Designing an antibody Fv against an ASCH domain protein

The surface covered by the binder is made largely of loops, with a few strand residues and the end of a helix at its edges. It mixes exposed aromatic side chains with many arginines and lysines. It belongs to an ASCH domain-containing protein from Bacillota, and the sequence used may be just one domain of that protein. Everything said here about structures and binding comes from computational prediction, with no measurement at the bench.

Target sequence: MKALNFYSTVYQANLLAAEKRCTIRLGDKRDKYREGDLVWVTYGNRFEPRQKLFTAVIDRVVVKQLGELTAEELQAEDANLKHPEELARFLERIYNRPVTADETVSAIFFSRVLE

Starting Fv: VH: QVQLVESGPGLVQPSQSLSITCTVSGFSRTNYTDHWVRQSPGKGLEWLGVIFDSGKTRYNAAFISRLSITKDNSKSQVFFKMNSLQPNDTAVYYCDRALSNADEIDYWGQGTLVTVSA VL: DVLMTQSPLSLPVSLGDQASISCRSSQTLLDEFGDDNLEWYLQKPGQSPKLLIYKGSDLAYGVPDRFSGSGSGTDFTLKISRVEAEDLGVYYCFQWFQGQGTFGGGTKLEIK

This is the structural model for those sequences.
Amino acid sequence: MKALNFYSTVYQANLLAAEKRCTIRLGDKRDKYREGDLVWVTYGNRFEPRQKLFTAVIDRVVVKQLGELTAEELQAEDANLKHPEELARFLERIYNRPVTADETVSAIFFSRVLE
Amino acid sequence: QVQLVESGPGLVQPSQSLSITCTVSGFSRTNYTDHWVRQSPGKGLEWLGVIFDSGKTRYNAAFISRLSITKDNSKSQVFFKMNSLQPNDTAVYYCDRALSNADEIDYWGQGTLVTVSA
Amino acid sequence: DVLMTQSPLSLPVSLGDQASISCRSSQTLLDEFGDDNLEWYLQKPGQSPKLLIYKGSDLAYGVPDRFSGSGSGTDFTLKISRVEAEDLGVYYCFQWFQGQGTFGGGTKLEIK
């Protein structure tokens, strides 16, 4: 079973609202995360211990250009996002490199599994 | 564009201390960890230690008694100090900045050669 | 203490050959969340090391897909499907476990 890891600095809105149903990652992640997969949702920075938050199922994975993200997809990632440009600026801060509307992204939708 | 530059003494006498400064430019607003790695003839790469964004450190157990890593975030500088150098400490010393919230990319300095005279 | 063993120490190739480099750890690098905590680096002549592969098989930013990583637990392999001149240099595996990092001894990829 694979992990869907969240780093402490990028997970803030989901922790507060319990509304995070999607994570948007750079690149094409279709081979790593597939519809129906069970994953651990984990939390932790690189070089530090991680902890399991819950188990989830991957509901779907949508691969598209960043500029093609819909408001619904963005808000599933973070309820405060309205435009793809806001996500691009956020990702540029994380990776310290340009991120444009032409960037390939994976929107990974997931649901918490009751244990 | 991110640049890391190590600045060190070049030549050190046996039993003296080594101080190297890593100056980082073009890097802002992300969380990171700073690692020190050396490369000696015949030994390849050795990881020496890390300083986290919290200021906490971890050191290679073989070096912990003589190694200190500190930083000054206002100057974008990381400081490496190692005591009691011997000739087998002759190496190229690197600083390496890894993002703490991403794992697809890291940034290395060009390295600085430190020679400990025989 | 985690020991990292690479083989071979030197791998002579012709351009266009396939190449395969092995890394073995003294204890499992597979964590409780199913990630292998193993990285691969390339140091080209006269350059600093660069990250190629993380988590055993994930390509780093900008790394061409002729590179692949495989294996899990204690045994890992880096493969190059068709060696190019820019691939020459020394390859290192690296692990992180409980606050300690360890590089392998290196494998030099060089022309026959």
């Amino acid at each position: 079973m694979k992990a869907l890891n969240f780093y402490s600095t990028v997970y803030q809105a989901n922790l507060l609202a319990a509304e995070k149903r999607c994570t948007i990652r750079l690149g094409d992640k279709r081979d790593k995360y597939r519809e129906g997969d069970l994953v651990w949702v984990t939390y932790g920075n690189r070089f530090e211990p991680r902890q399991k938050l819950f188990t989830a199922v991957i509901d779907r994975v949508v691969v598209k250009q960043l500029g093609e993200l819909t408001a619904e997809e963005l808000q599933a990632e973070d309820a405060n996002l309205k435009h793809p440009e806001e996500l691009a600026r956020f990702l540029e801060r994380i990776y310290n490199r340009p991120v444009t509307a032409d960037e390939t992204v994976s929107a990974i939708f997931f649901s918490r599994v009751l244990e | 564009q991110v640049q890391l530059v190590e600045s060190g003494p070049g030549l050190v006498q046996p039993s003296q201390s080594l101080s190297i400064t890593c100056t980082v430019s073009g890097f802002s607003r992300t969380n990171y960890t700073d690692h020190w790695v050396r490369q000696s003839p015949g030994k390849g790469l050795e990881w020496l230690g890390v300083i986290f964004d919290s200021g906490k450190t971890r050191y290679n157990a073989a070096f912990i008694s003589r190694l200190s890593i500190t930083k000054d975030n206002s100057k974008s500088q990381v400081f490496f100090k190692m005591n009691s150098l011997q000739p087998n400490d002759t190496a190229v010393y690197y600083c390496d900045r890894a993002l703490s919230n991403a794992d697809e990319i890291d940034y290395w300095g060009q390295g600085t050669l430190v020679t400990v005279s025989a | 203490d985690v020991l990292m063993t690479q083989s071979p120490l030197s791998l002579p190739v012709s351009l266009g050959d396939q190449a395969s480099i092995s890394c073995r750890s003294s204890q499992t690098l597979l964590d409780e969340f199913g990630d292998d905590n193993l990285e691969w680096y390339l140091q080209k002549p006269g350059q600093s090391p660069k990250l190629l592969i993380y988590k055993g098989s994930d390509l780093a930013y900008g790394v061409p897909d002729r590179f692949s990583g495989s294996g899990s637990g204690t045994d890992f392999t880096l493969k190059i499907s068709r060696v190019e001149a820019e691939d020459l240099g020394v390859y290192y595996c690296f692990q992180w476990f409980q606050g300690q990092g360890t590089f392998g001894g290196g494998t030099k990829l060089e022309i026959k």

Binder residues carry the prefix H: for the heavy chain or L: for the light chain, and residues without a prefix belong to the target. Numbering is sequential along each chain and follows no antibody scheme.

In the starting model, CDR-H3 runs alongside Tyr7, Arg46 and Tyr95, making backbone hydrogen bonds to Arg46. Phe47 rests among H:Thr33, H:His35, H:Phe52, H:Ala98 and L:Trp96, while CDR-L1 reaches Trp40 and Arg50. Each candidate is built on the best design so far, called the current lead, and compared with it.

The first candidate, H:A102D in CDR-H3, comes out level with the starting design in the prediction. The alanine packs against Tyr95 and hydrogen bonds to Arg46 through its backbone. Aspartate gives these up for a salt bridge with Arg25, and the neighbouring H:Asp103 loses its hydrogen bond to Tyr7. An acid suits this basic surface, but the gain seems only to repay the losses. The alanine stays.

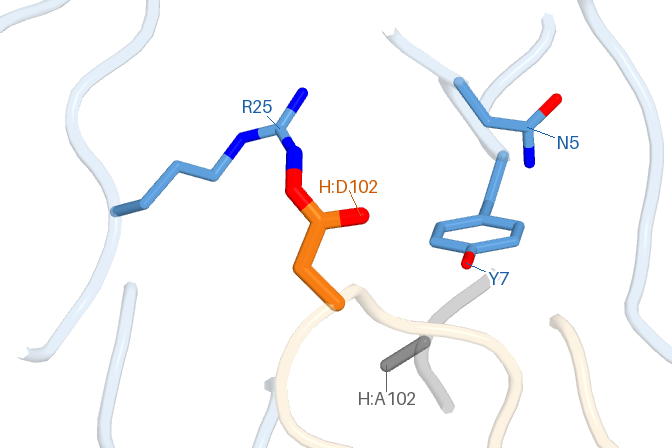
H:A102D near Asn5, Tyr7 and Arg25, with the old binder laid onto the new pose, the old side chain in gray, the new one in orange and target residues in blue. Dashes in these pictures mark polar contacts in a single prediction; the discussion ignores those that don't recur across predictions.

L:D35E, in CDR-L1, also ties with the current lead. The aspartate forms a salt bridge with Arg50. Glutamate, longer by a methylene group, pairs with Lys32 instead and lies against Ala3 and Arg50. Exchanging one positive partner for another apparently changes little, and the substitution is dropped.

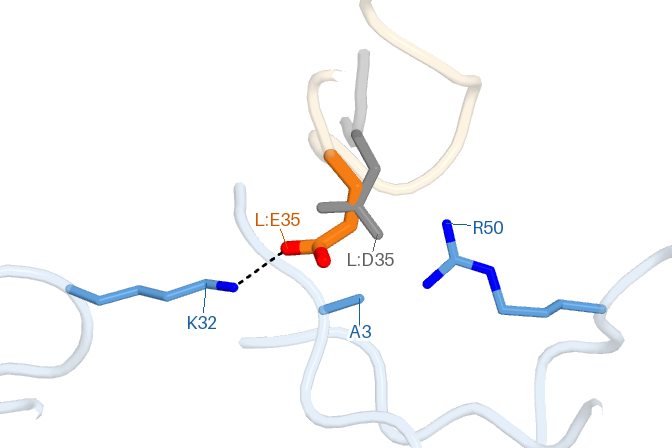
L:D35E with target residues Ala3, Lys32 and Arg50.

With H:F52P in CDR-H2, the prediction is again about the same. Phenylalanine touches both Phe47 and Glu48, whereas the compact proline reaches only Glu48. Some of the backbone hydrogen bonding between CDR-H3 and Arg46 disappears, but H:Asn31 gains hydrogen bonds to Asn45 and the backbone of Tyr7. These may compensate, which would make this ring replaceable. The lead keeps its phenylalanine.

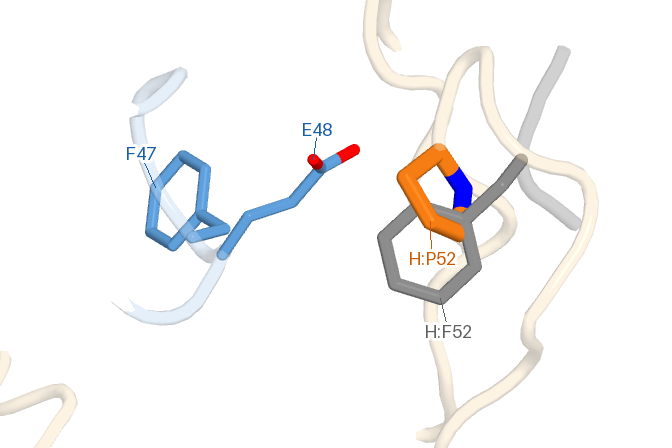
H:F52P beside Phe47 and Glu48.

H:A102E finishes neither ahead nor behind. Glutamate forms salt bridges with both Arg25 and Lys32, and H:Asp103 finds Lys29. As with aspartate, however, position 102 loses its contacts with Arg46 and Tyr95, and the hydrogen bond from H:Asp103 to Tyr7 goes too. Both acids suggest that new charge pairs add little when they displace an existing fit. Alanine remains.

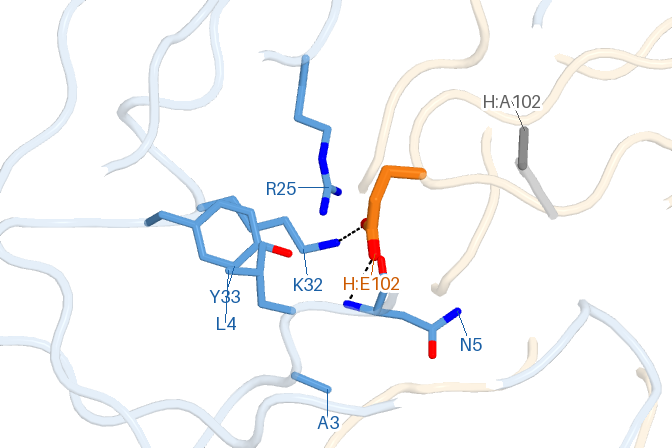
H:A102E with Arg25, Lys32 and nearby target residues, the old binder laid onto the new pose.

L:D31E, in CDR-L1, comes out ahead in the prediction. The aspartate has a salt bridge with Arg50, yet the glutamate holds no lasting contact with the target. Nearby, L:Phe33 lets go of Thr42, Arg50 and Gln51, and L:Asp35 gains a salt bridge with Lys32. In the heavy chain, H:Arg29 now packs against Ile94 and hydrogen bonds to its backbone. The new side chain's own contacts cannot explain the improvement, which may come from the binder settling differently on the surface. This candidate becomes the current lead.

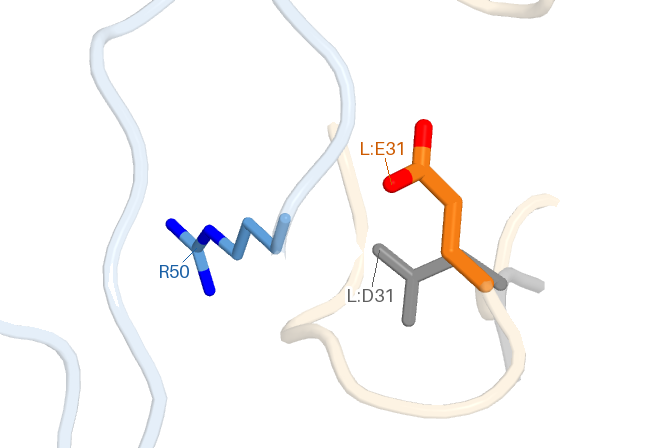
L:D31E and the target's Arg50.

The CDR-H2 pair H:F52Y and H:K56H leaves the prediction essentially unchanged. Tyrosine preserves the ring's packing on Phe47 and Glu48 and adds a hydrogen bond to the backbone of Phe47. H:Lys56 forms a salt bridge with Glu48 in the current lead, and the shorter, mostly neutral histidine makes no stable contact. A gain may be cancelling a loss, though the pair cannot show this. Neither is kept.

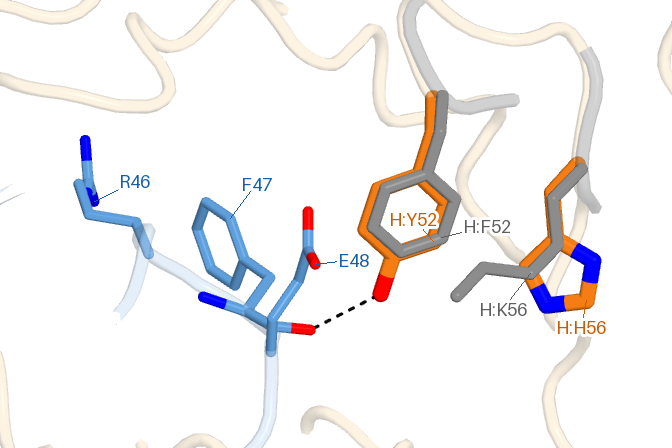
H:F52Y and H:K56H around Arg46, Phe47 and Glu48.

Combining L:E39L in CDR-L1 with L:Y54D in the framework gives another draw. Leucine cannot keep the glutamate's salt bridge with Arg46 and only brushes that residue. Aspartate, replacing a tyrosine that grazes Lys29, takes over the bridge. Arg46 thus still has an acidic partner, which plausibly explains the even result amid other shifts around CDR-H3. The lead stands.

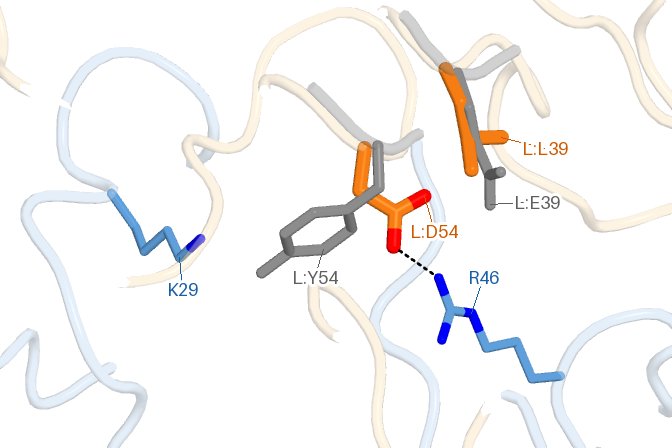
L:Y54D and L:E39L with Lys29 and Arg46.

L:G34F together with L:Y54D comes out even with the current lead. The CDR-L1 glycine hardly reaches Ala3, while phenylalanine spreads over Trp40, Thr42, Arg50 and Lys52. This time L:Asp54 finds no regular partner, perhaps because L:Glu39 is still present. The heavy chain loses some packing on Glu48, Arg46 and Tyr95, so the added aromatic surface may be paid for elsewhere. Both substitutions are set aside.

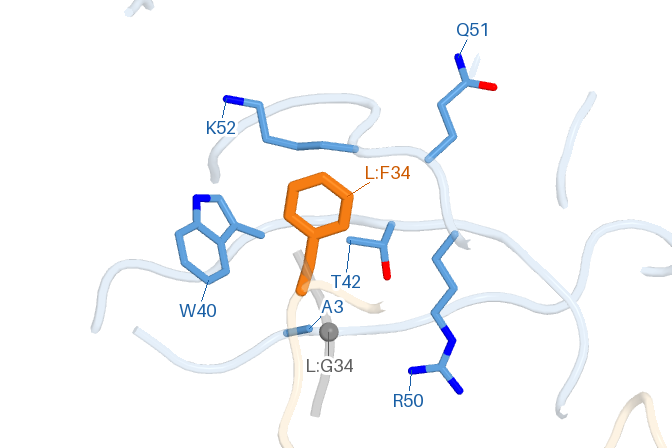
L:G34F among Trp40, Thr42, Arg50 and Lys52.

For H:A98F in CDR-H3 with L:F33Y in CDR-L1, the predicted result is much the same as the lead's. Tyrosine touches Trp40 and Lys52 just as phenylalanine does. At heavy position 98, the alanine lies against Phe47, but the bulkier ring lies against Arg46, and the whole pose shifts. H:Leu99 and H:Ser100 lose their backbone hydrogen bonds with Arg46, while H:His35 gains a hydrogen bond to it and H:Trp47 meets Phe47. The rearrangement brings no advantage and is not adopted.

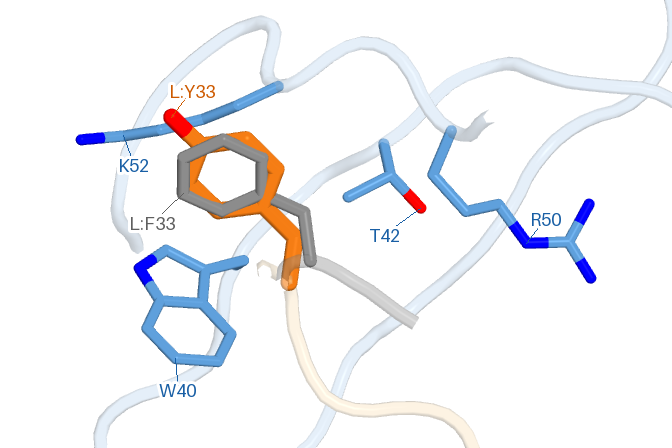
L:F33Y near Trp40, Thr42, Arg50 and Lys52.

H:N101T in CDR-H3, paired with L:F33K, comes out ahead in the prediction. Asparagine touches Tyr7, and threonine, with its branched side chain and methyl group, packs on both Tyr7 and Thr9. Lysine keeps the phenylalanine's contact with Trp40, as a long side chain lying against an indole ring can, but no longer reaches Lys52. L:Asp35 also loses its bridge to Lys32. The wider packing of threonine is a plausible cause, but neither substitution is tried alone, so the credit belongs to the pair. Both enter the current lead.

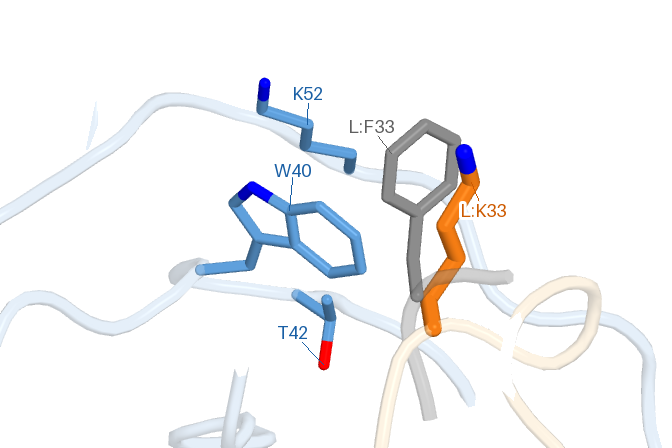
L:F33K with Trp40, Thr42 and Lys52.

H:D103Q in CDR-H3 with L:K55R in CDR-L2 falls far behind in the prediction. The aspartate packs on Tyr7, hydrogen bonds to it and forms a salt bridge with Arg46. Neutral glutamine merely rests against Arg46. L:Lys55 also hydrogen bonds to Tyr7, despite sitting near Arg25; arginine loses that bond and brings its positive charge close to Arg25, Lys32 and Arg50. The backbone bond from H:Ala102 to Arg46 breaks as well. Lost polar contacts and added repulsion probably both matter, in unknown shares. The lead is retained.

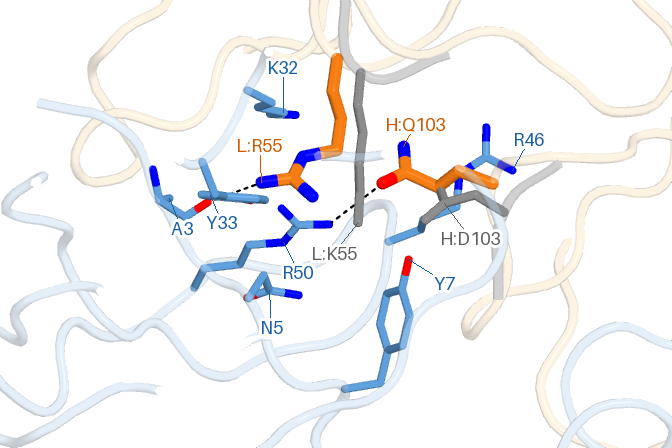
L:K55R and H:D103Q with Tyr7, Lys32, Arg46, Arg50 and neighbouring target residues.

The prediction puts H:K56A with L:Y54F behind the current lead. Alanine has neither the reach nor the charge for the lysine's salt bridge with Glu48, and phenylalanine gives up the tyrosine's faint contact with Lys29. Tyr7 also loses its packing with H:Asp103 and its hydrogen bond with L:Lys55. Either substitution could contribute, and neither is carried forward.

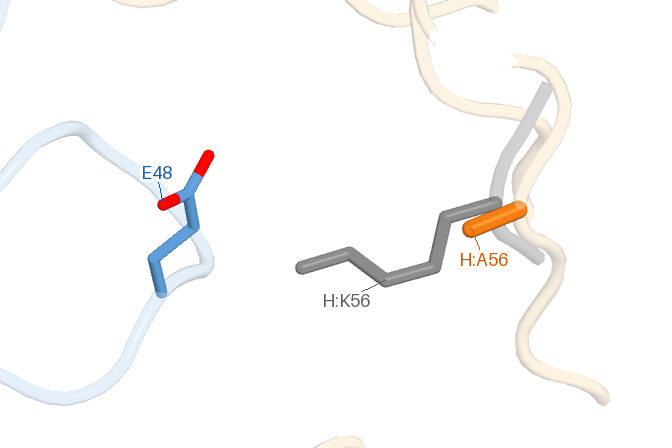
H:K56A and the target's Glu48.

L:D36W, in CDR-L1, comes out far behind. Neither the aspartate nor the tryptophan makes a persistent contact with the target, and the only loss seen is the packing of H:Thr101 on Thr9. The contacts do not account for so large a drop. The bulky ring might disturb the loop, or the negative charge might help at a distance from this basic surface. Aspartate stays.

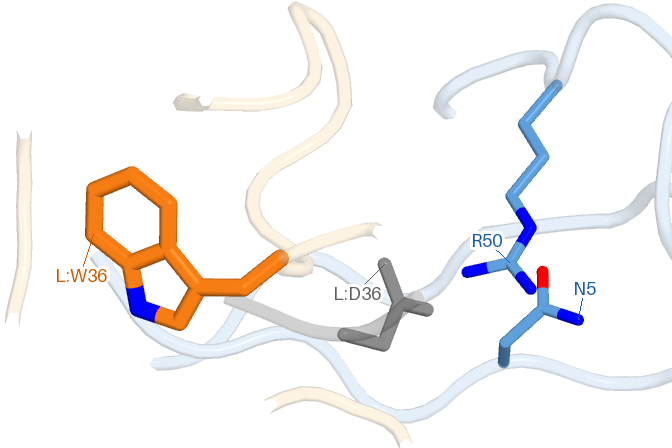
L:D36W with Asn5 and Arg50.

H:K56A on its own also lands behind in the prediction, so it can do harm without L:Y54F. The Glu48 salt bridge vanishes again, and H:Thr101 slides from Thr9 to Val10. New packing by H:Asn31 on Thr9 and H:Ser100 on Asn45 does not make up the difference. The bridge probably helps, although histidine gave it up without a net penalty in an earlier lead, where the accompanying H:Tyr52 may have compensated. Lysine is kept.

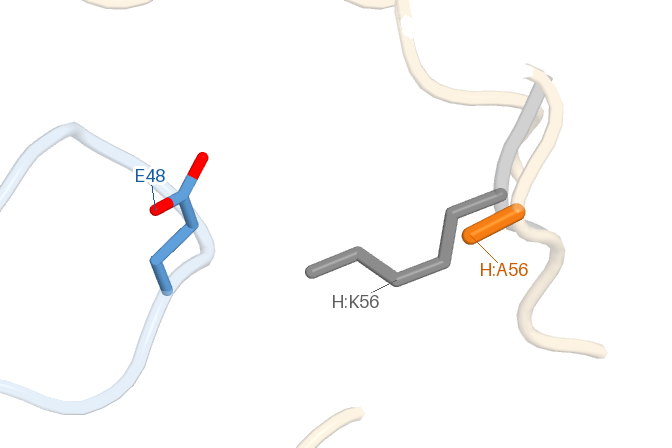
H:K56A, made alone, next to Glu48.

The best design overall carries L:D31E, H:N101T and L:F33K. It comes out far ahead of the starting Fv in the prediction, and its interface is modelled with confidence.

Final Fv: VH: QVQLVESGPGLVQPSQSLSITCTVSGFSRTNYTDHWVRQSPGKGLEWLGVIFDSGKTRYNAAFISRLSITKDNSKSQVFFKMNSLQPNDTAVYYCDRALSTADEIDYWGQGTLVTVSA VL: DVLMTQSPLSLPVSLGDQASISCRSSQTLLEEKGDDNLEWYLQKPGQSPKLLIYKGSDLAYGVPDRFSGSGSGTDFTLKISRVEAEDLGVYYCFQWFQGQGTFGGGTKLEIK

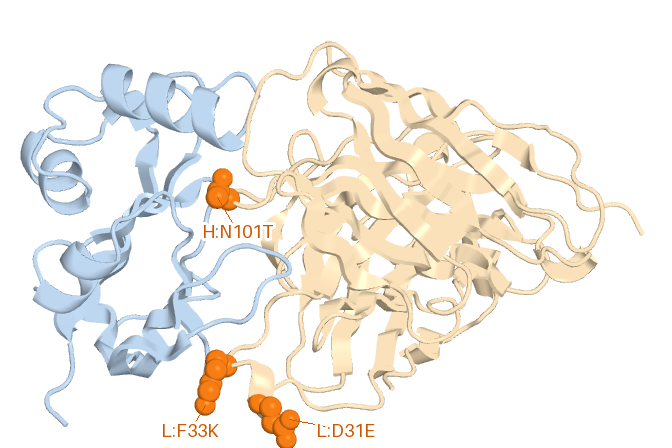
The whole final complex, with the target in pale blue, the binder in pale orange and the side chains that differ from the start as orange spheres.

For this target, the predictions favor an interface centred on Arg46 and Phe47. Arg46 takes backbone hydrogen bonds from H:Leu99, H:Ser100 and H:Ala102, and acidic partners in H:Asp103 and L:Glu39, though L:Asp54 can apparently stand in for the latter. Phe47 sits among small and aromatic side chains at H:33, H:35, H:52, H:98 and L:96, with some freedom at H:52 and H:98. Tyr7 takes hydrogen bonds from H:Asp103 and L:Lys55. Around this centre, the favored design offers a lysine at H:56 to Glu48, an acid at L:58 to Lys29 and Lys32, and an arginine at H:29 to the helix end at Arg93 and Ile94. It has glutamate at L:31, and pairs threonine at H:101, against Tyr7 and Thr9, with lysine at L:33, against Trp40.

The predictions argue against neutralizing H:103 while putting arginine at L:55, against trimming H:56 to alanine, and against replacing the aspartate at L:36 with tryptophan. Acids at H:102 and aromatic bulk at L:34 or H:98 bring no predicted gain in the candidates tried, so a new contact is best weighed against whatever it displaces.